# Shaping a nanobody against a DUF3168 protein

The target is a DUF3168 domain-containing protein from Micrococcales. The site is a largely helical surface, with some loop residues, that mixes hydrophobic side chains, charged ones and exposed backbone.

Target sequence: MVNIESLVISHLNTVFGAGFAFGDVPADRPTRFATVERTGGPYSEHRDLPLLVVQCWESTRHAASELALTVRDAVNGLSAHPNVGRVRVTALYNFPDGQSGHPRYQMTVEMVTKG

The binder is a nanobody (VHH) of 126 residues, which starts as: QVQLVESGGGLVQAGDSLRLSCAASGRTFGLYAMGWFRQALGKEREFVAVIIPGGDTTYYTDSVKGRFTISRDNAKNTVYLQMNSLKPEDTAVYYCARIEGYKRPGVARPSDADYWGQGTQVTVSS

Computed backbone of the complex, before any changes:
Amino acid sequence: MVNIESLVISHLNTVFGAGFAFGDVPADRPTRFATVERTGGPYSEHRDLPLLVVQCWESTRHAASELALTVRDAVNGLSAHPNVGRVRVTALYNFPDGQSGHPRYQMTVEMVTKG
Amino acid sequence: QVQLVESGGGLVQAGDSLRLSCAASGRTFGLYAMGWFRQALGKEREFVAVIIPGGDTTYYTDSVKGRFTISRDNAKNTVYLQMNSLKPEDTAVYYCARIEGYKRPGVARPSDADYWGQGTQVTVSS
């Protein structure tokens, strides 16, 4: 019923500005951005328990870690969203892009959606 | 429309404490970053503090670090600024703001705010 990736992307773009968060790595990569991907979680017609990965990309490892802490708080703030019942960031760690070496931190997120 | 109403300002002596409150209207208060700014007479409005949705991450301008604490209570739709060890240099009108498009960790700019309160005067005498 709710597209959780779109919901999270829209929220991060409200907090951090348009053009911050994406579903896929954009072809014209900003220096500072986030990606949101659903990686699993059970789904039924009345309840959705998504698992997501949010990646925070920046110019340096330190900047990526600072961005990730701020993004984690914004993700936790989704508990106030009318379509979200619960949000939990279950892990946050350094995860540079393997192909490019681009600095990046990754977090794993468990959510419960409403309706 | 969002309305922001500050309270708690006043005249105090150097070294005193004050707590400012900002009551927000609107159903989605908890989804936004909130900030405090101040404007001394004859100066531009400057960033004081910001708190990110979720409530754990806060940032402060250097001159208030260690003395001021921003916090929020989403159940009451209220953001606070606890101001300790006040100095005459803290004298200003203090504004609450709702932040949209927070561009860079560590600082918010007046242009990042989409709604402002009316302001509350804080005067610190020596």

All structures and binding effects described here come from computation, and none has been measured in a laboratory. Residues are numbered sequentially along each chain, without an antibody numbering scheme. Each trial alters the current lead, meaning the best design so far, and is judged against it. Changes carry forward only when they produce a new lead.

## The binding loops and the target's helices

What happens when the binder's Gly30 goes to His and Tyr59 to Asn? Gly30, in CDR1, grazes target Gly77 and Ala80, while Tyr59, in CDR2, hydrogen-bonds to target Thr70. Predicted binding is much weaker, and the variant cannot be placed reliably on the target. Histidine may crowd the helix, and asparagine may be too short to reach Thr70, but the two effects cannot be separated.

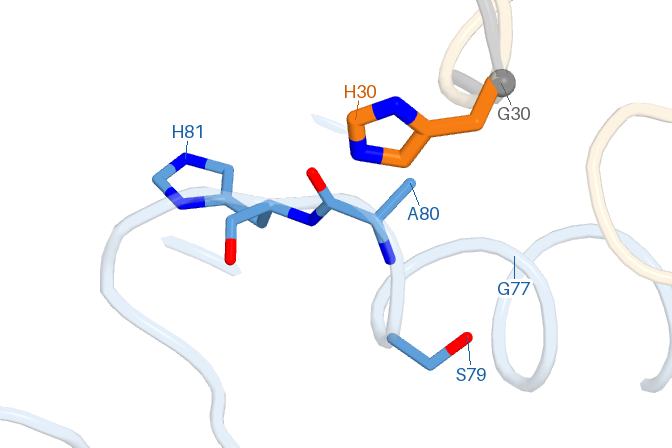
Gly30 to His, overlaid on the earlier pose near target Gly77 and Ala80, with the old side chain gray, the new one orange and target residues blue. The close-ups each come from a single predicted structure, whose polar contacts are dashed; the text counts only contacts that most of the models share.

How does the binder fare with Gly55 to Asn and Asp56 to Glu? Both CDR2 residues sit by target Asp73: Gly55 brushes it, and Asp56 bonds to it through the backbone despite their like charges. Computed binding goes down sharply, with no dependable pose. Glutamate keeps the charge conflict, and asparagine may hinder a turn that suits glycine.

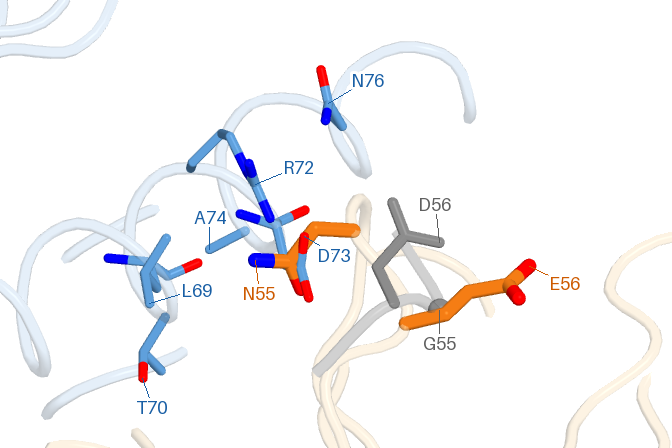
Gly55 to Asn and Asp56 to Glu, overlaid on the earlier pose around target Asp73.

What about Lys103 to Tyr, at a CDR3 position whose backbone hydrogen-bonds to target Arg32? The change is expected to reduce affinity. The tyrosine's contacts are uncertain, so it is only a guess that this position prefers lysine's flexibility or positive charge.

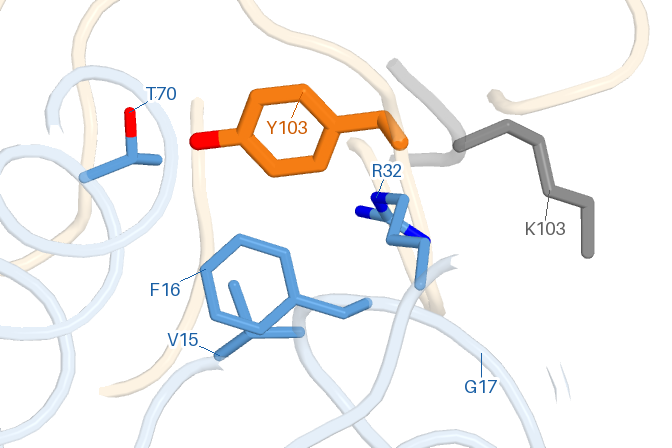
Lys103 to Tyr, superimposed on the earlier pose beside target Phe16, Gly17 and Arg32.

What follows from changing the binder's Tyr32 to Leu and Pro53 to Asn? Tyr32, in CDR1, rests against target Thr14. Pro53, in CDR2, lies against target Val15 and shares a backbone hydrogen bond with Ala74. The pair is predicted to impair binding severely, and no clear pose emerges. Either the lost aromatic ring or the exchange of a rigid, nonpolar proline for a polar residue could be responsible.

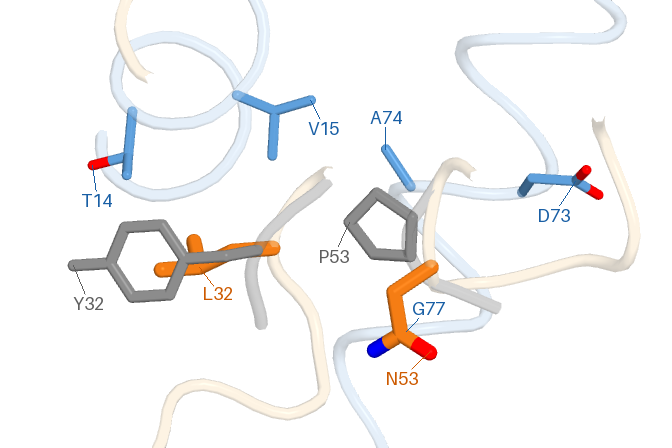
Tyr32 to Leu and Pro53 to Asn, overlaid on the earlier pose near target Thr14, Val15 and Ala74.

## CDR2 and target Asp73

What if the binder's Gly54 and Asp56 both become Ser? Gly54 lightly touches target Asp73, Asn76 and Gly77, and the Asp56 backbone bonds to Asp73. Predicted binding is far weaker. There is no trustworthy pose to inspect, but since serine at 56 removes a charge conflict, suspicion falls more on position 54, where a side chain may not fit.

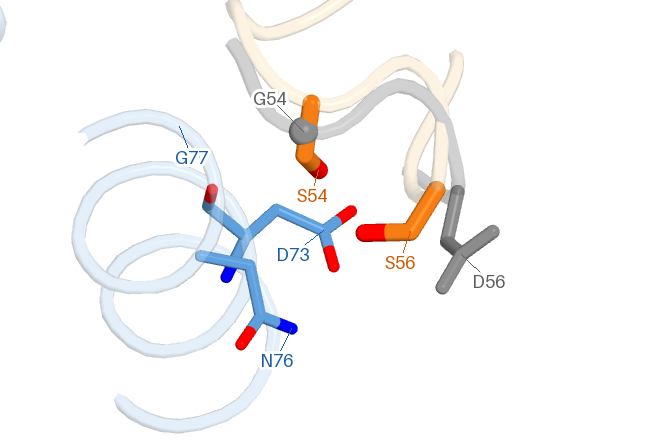
Gly54 to Ser and Asp56 to Ser, laid over the earlier pose by target Asp73, Asn76 and Gly77.

What does Gly55 to Pro do, where the binder's glycine just reaches target Asp73? Computed binding drops steeply, and the variant's placement is unresolved. Proline restricts the backbone and has no amide hydrogen to donate, both plausible drawbacks in a loop next to a carboxylate.

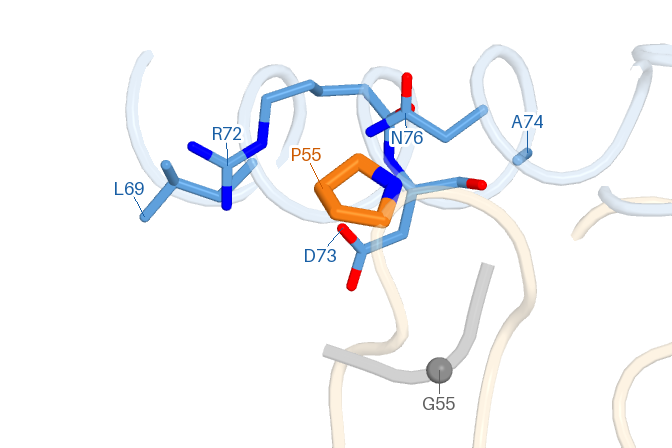
Gly55 to Pro, overlaid on the earlier pose near target Arg72, Asp73 and Asn76.

How do Ile52 to Leu and Asp56 to Ser work together? The binder's Ile52 sits against target Thr70, Asp73 and Ala74, and its Asp56 holds a negative charge close to Asp73 while bonding to it through the backbone. The pair is expected to enhance affinity greatly, and this design becomes the current lead.

Leu52 keeps Thr70 and Asp73 and reaches target Phe16 in place of Ala74. Ser56 retains the backbone bond to Asp73 and adds one from its hydroxyl. The binder's Gly54 backbone also gains a bond to Asp73, while the bonds from Tyr59 to target Thr70 and from Tyr102 to target Arg32 disappear. Trading a repelling charge for a hydrogen-bond donor probably helps, as may the new hydrophobic contact, though neither change is tested alone.

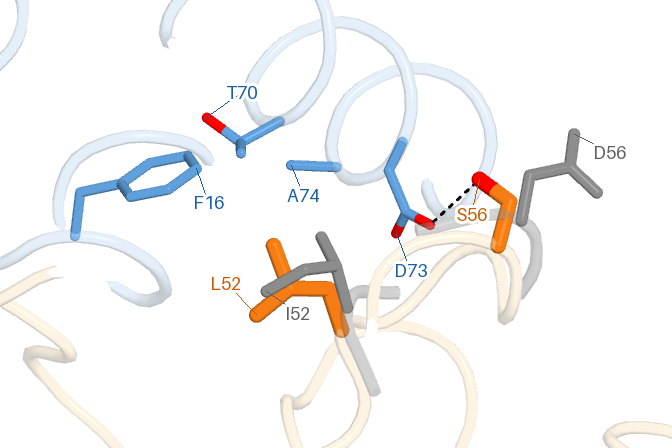
Ile52 to Leu and Asp56 to Ser, with target Phe16, Thr70, Asp73 and Ala74.

## The surface around target Val15 and Phe16

What comes of changing both Lys103 and Arg104 to Tyr in CDR3? In the current lead, Lys103 leans on target Gly17, and Arg104 has no lasting target contact. Predicted binding is much weaker, with no reliable pose. Tyrosine at 103 has already been unfavorable by itself, which makes it a plausible contributor.

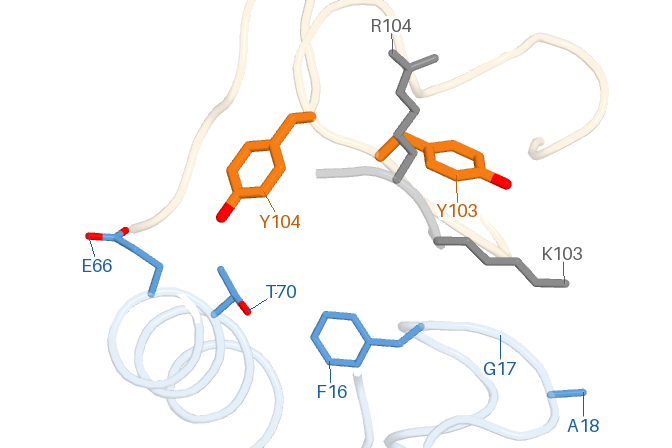
Lys103 to Tyr and Arg104 to Tyr, superimposed on the earlier pose near target Phe16, Gly17 and Thr70.

And if Lys103 to Tyr is paired with Glu100 to Lys? These CDR3 residues touch target Gly17 and Thr14, respectively. Computed binding goes down. Lys100 still meets Thr14, while Tyr103 gives up Gly17 and makes a backbone bond to target Arg32. That bond apparently does not make up for what is lost, although the charge reversal at 100 may also carry a cost.

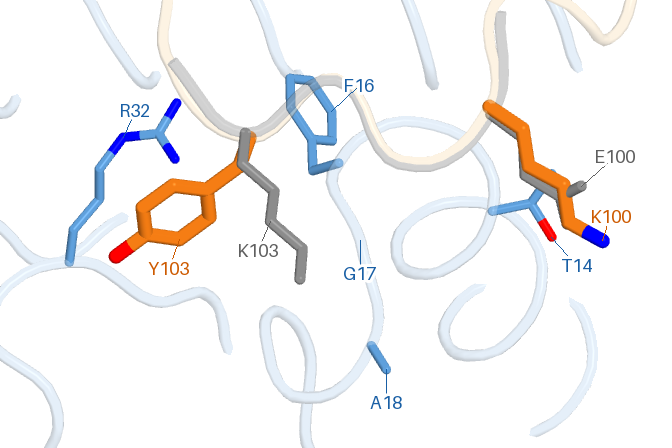
Glu100 to Lys and Lys103 to Tyr, with target Thr14, Gly17 and Arg32.

What is the effect of Pro53 to Trp with Tyr102 to Leu? The binder's Pro53 nestles against target Val15 and Ala74, and Tyr102, in CDR3, pairs its backbone with that of Val15. These changes are expected to reduce affinity greatly, and the new contacts cannot be established. Tryptophan is probably too large for the proline's niche, while the leucine's part is unknown.

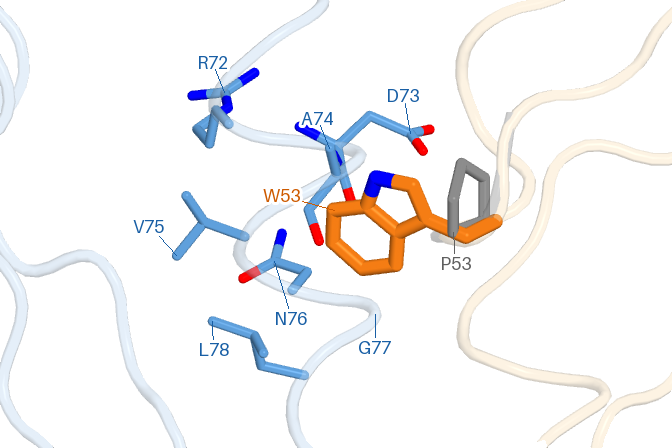
Pro53 to Trp, overlaid on the earlier pose by target Asp73, Ala74 and Gly77.

What does Arg104 to Tyr do alone, given that this CDR3 arginine has no steady partner on the target? It is predicted to improve binding, and it joins the current lead. Tyr104 lies against target Thr70, and its backbone bonds to target Arg32. The ring seems to give an idle position a surface to rest on, and removing a positive charge may ease the approach to Arg32. This also suggests that the earlier double-tyrosine variant suffers from Tyr103 or from the combination.

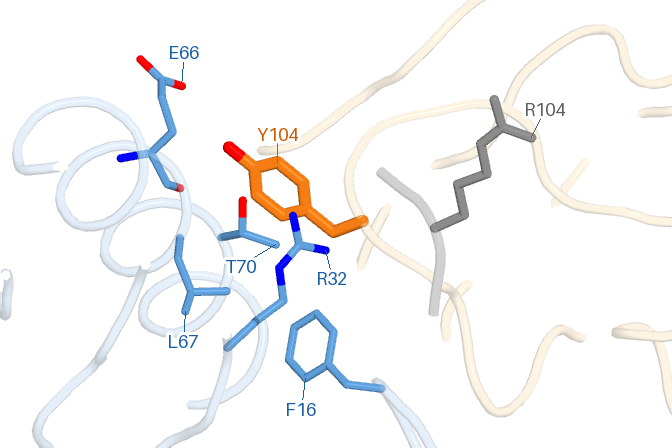
Arg104 to Tyr, with target Phe16, Arg32 and Thr70.

How does the binder respond to Leu52 to Met and Lys103 to Asp? Leu52 contacts target Phe16, Thr70 and Asp73, and the Lys103 side chain now hydrogen-bonds to the backbone of Phe16. Computed binding falls a long way, leaving no convincing pose. Aspartate cannot donate the bond that lysine makes, and the more flexible methionine may fit less snugly than leucine.

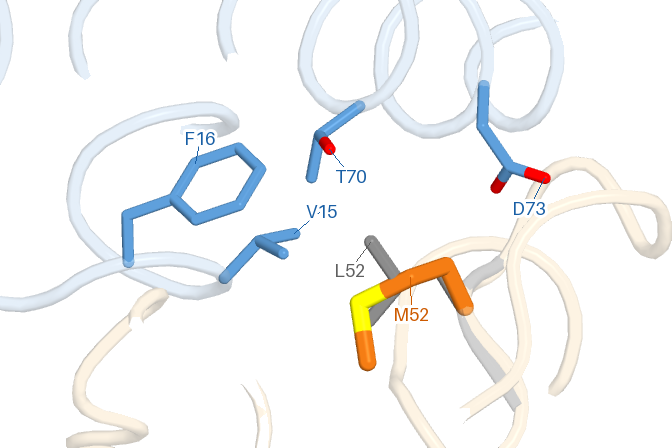
Leu52 to Met, laid over the earlier pose among target Phe16, Thr70 and Asp73.

## CDR1 and the glycines of the interface

What happens with Arg27 to Lys in CDR1 and Arg109 to Ser in CDR3? Arg27 only skims target Ala80 and Pro82, and Arg109 makes no persistent contact. Predicted binding is stronger, so both changes pass into the current lead. Lys27 just brushes Ala80, and Ser109 has no steady partner either, so the contacts do not explain the gain.

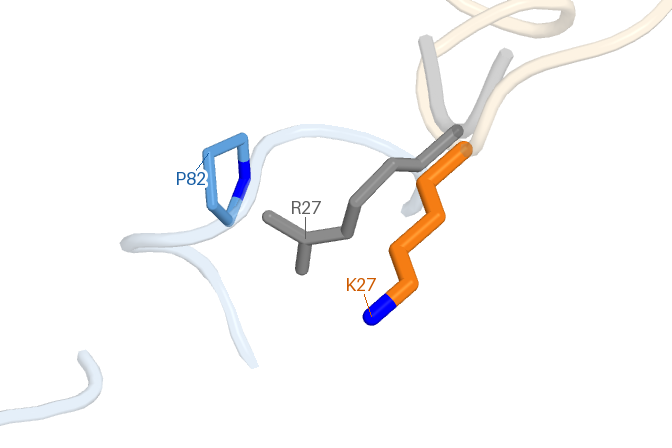
Arg27 to Lys, with target Pro82.

What about Tyr32 to Thr, where the binder's ring rests on target Thr14? This single change is predicted to impair binding heavily. Thr32 has no stable contact with the target, most likely because it is too short to span the gap that tyrosine fills.

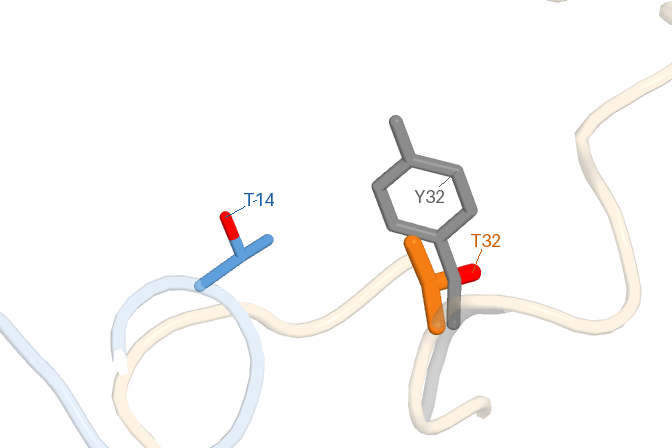
Tyr32 to Thr, with target Thr14.

What do Gly54 to Glu and Gly101 to Ala bring? Both binder glycines hydrogen-bond through their backbones, Gly54 to the backbone and side chain of target Asp73, and Gly101 to the backbones of target Thr14 and Val15. Predicted binding is far weaker, and the pose is uncertain. Such close approaches may leave little room for side chains, and glutamate would also return a negative charge to the neighborhood of Asp73.

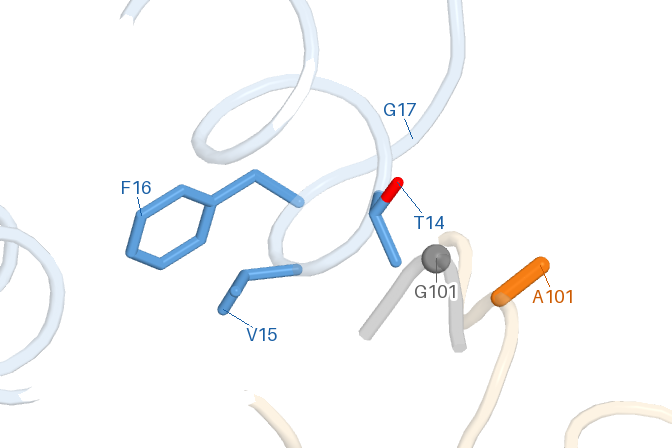
Gly101 to Ala, overlaid on the earlier pose beside target Thr14, Val15 and Phe16.

Where do Gly30 to Glu and Leu52 to Thr take the binder? Gly30 grazes target Gly77 and Ala80, while Leu52 fits against target Phe16, Thr70 and Asp73. Computed binding goes down markedly, with no well-defined pose. The shorter, more polar threonine may lose hydrophobic contact, and glutamate may be cramped at position 30.

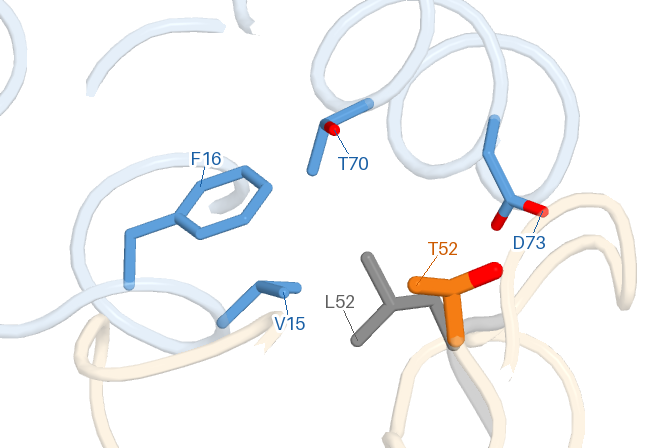
Leu52 to Thr, superimposed on the earlier pose near target Phe16, Thr70 and Asp73.

How does CDR1 take Thr28 to His and Gly30 to Ala? Thr28 makes glancing contact with target Pro82, as Gly30 does with target Gly77 and Ala80. The pair is expected to reduce affinity by a wide margin. His28 settles against Pro82 and Ala30 keeps the glycine's light touches, so the contacts offer no clear cause. Every variant that replaces Gly30 fares poorly, hinting that the loop depends on glycine there, but each also carries a second change.

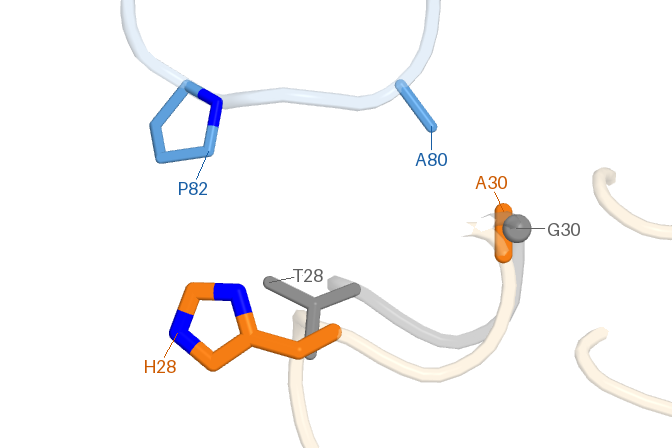
Thr28 to His and Gly30 to Ala, with target Ala80 and Pro82.

## The interface as a whole

Which design comes out best? It carries Arg27 to Lys, Ile52 to Leu, Asp56 to Ser, Arg104 to Tyr and Arg109 to Ser. Its predicted binding is much stronger than that of the starting design, and its interface is modelled with confidence.

Its sequence is: QVQLVESGGGLVQAGDSLRLSCAASGKTFGLYAMGWFRQALGKEREFVAVILPGGSTTYYTDSVKGRFTISRDNAKNTVYLQMNSLKPEDTAVYYCARIEGYKYPGVASPSDADYWGQGTQVTVSS

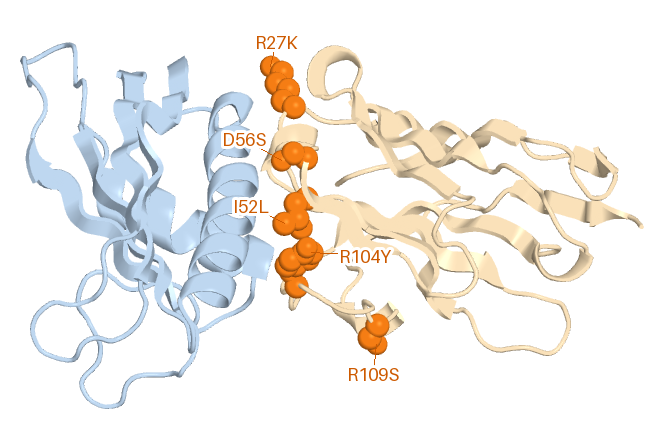
The whole final complex, with the target pale blue, the binder pale orange and the side chains that differ from the start as orange spheres.

What does this target want from a binder? The predictions favor a CDR2 that surrounds target Asp73 with hydrogen-bond donors: the backbones of Gly54, Gly55, Ser56 and Thr57, plus the small, neutral hydroxyl side chains of the last two. Beside them they favor compact nonpolar residues, with Leu52 reaching target Phe16 and Pro53 against target Val15 and Ala74.

In CDR3, the favored design pairs the backbones of Gly101 and Tyr102 with the target's backbone at Thr14 and Val15. It keeps a long, positive donor at Lys103 and sets an aromatic ring at 104 against target Thr70. In CDR1, Tyr32 supplies a ring large enough to reach target Thr14, which CDR3's Glu100 also touches. The binder's Leu31 sits among target His11, Leu78, Ala80 and His81, although no trial tests it.

The predictions argue against negative charge near target Asp73 and, on the binder, against proline at 55, a short side chain at 32 and tyrosine at 103. They also discourage replacing Pro53 or the glycines at 30, 54 and 101, though that advice, like the advice on charge, rests on paired changes.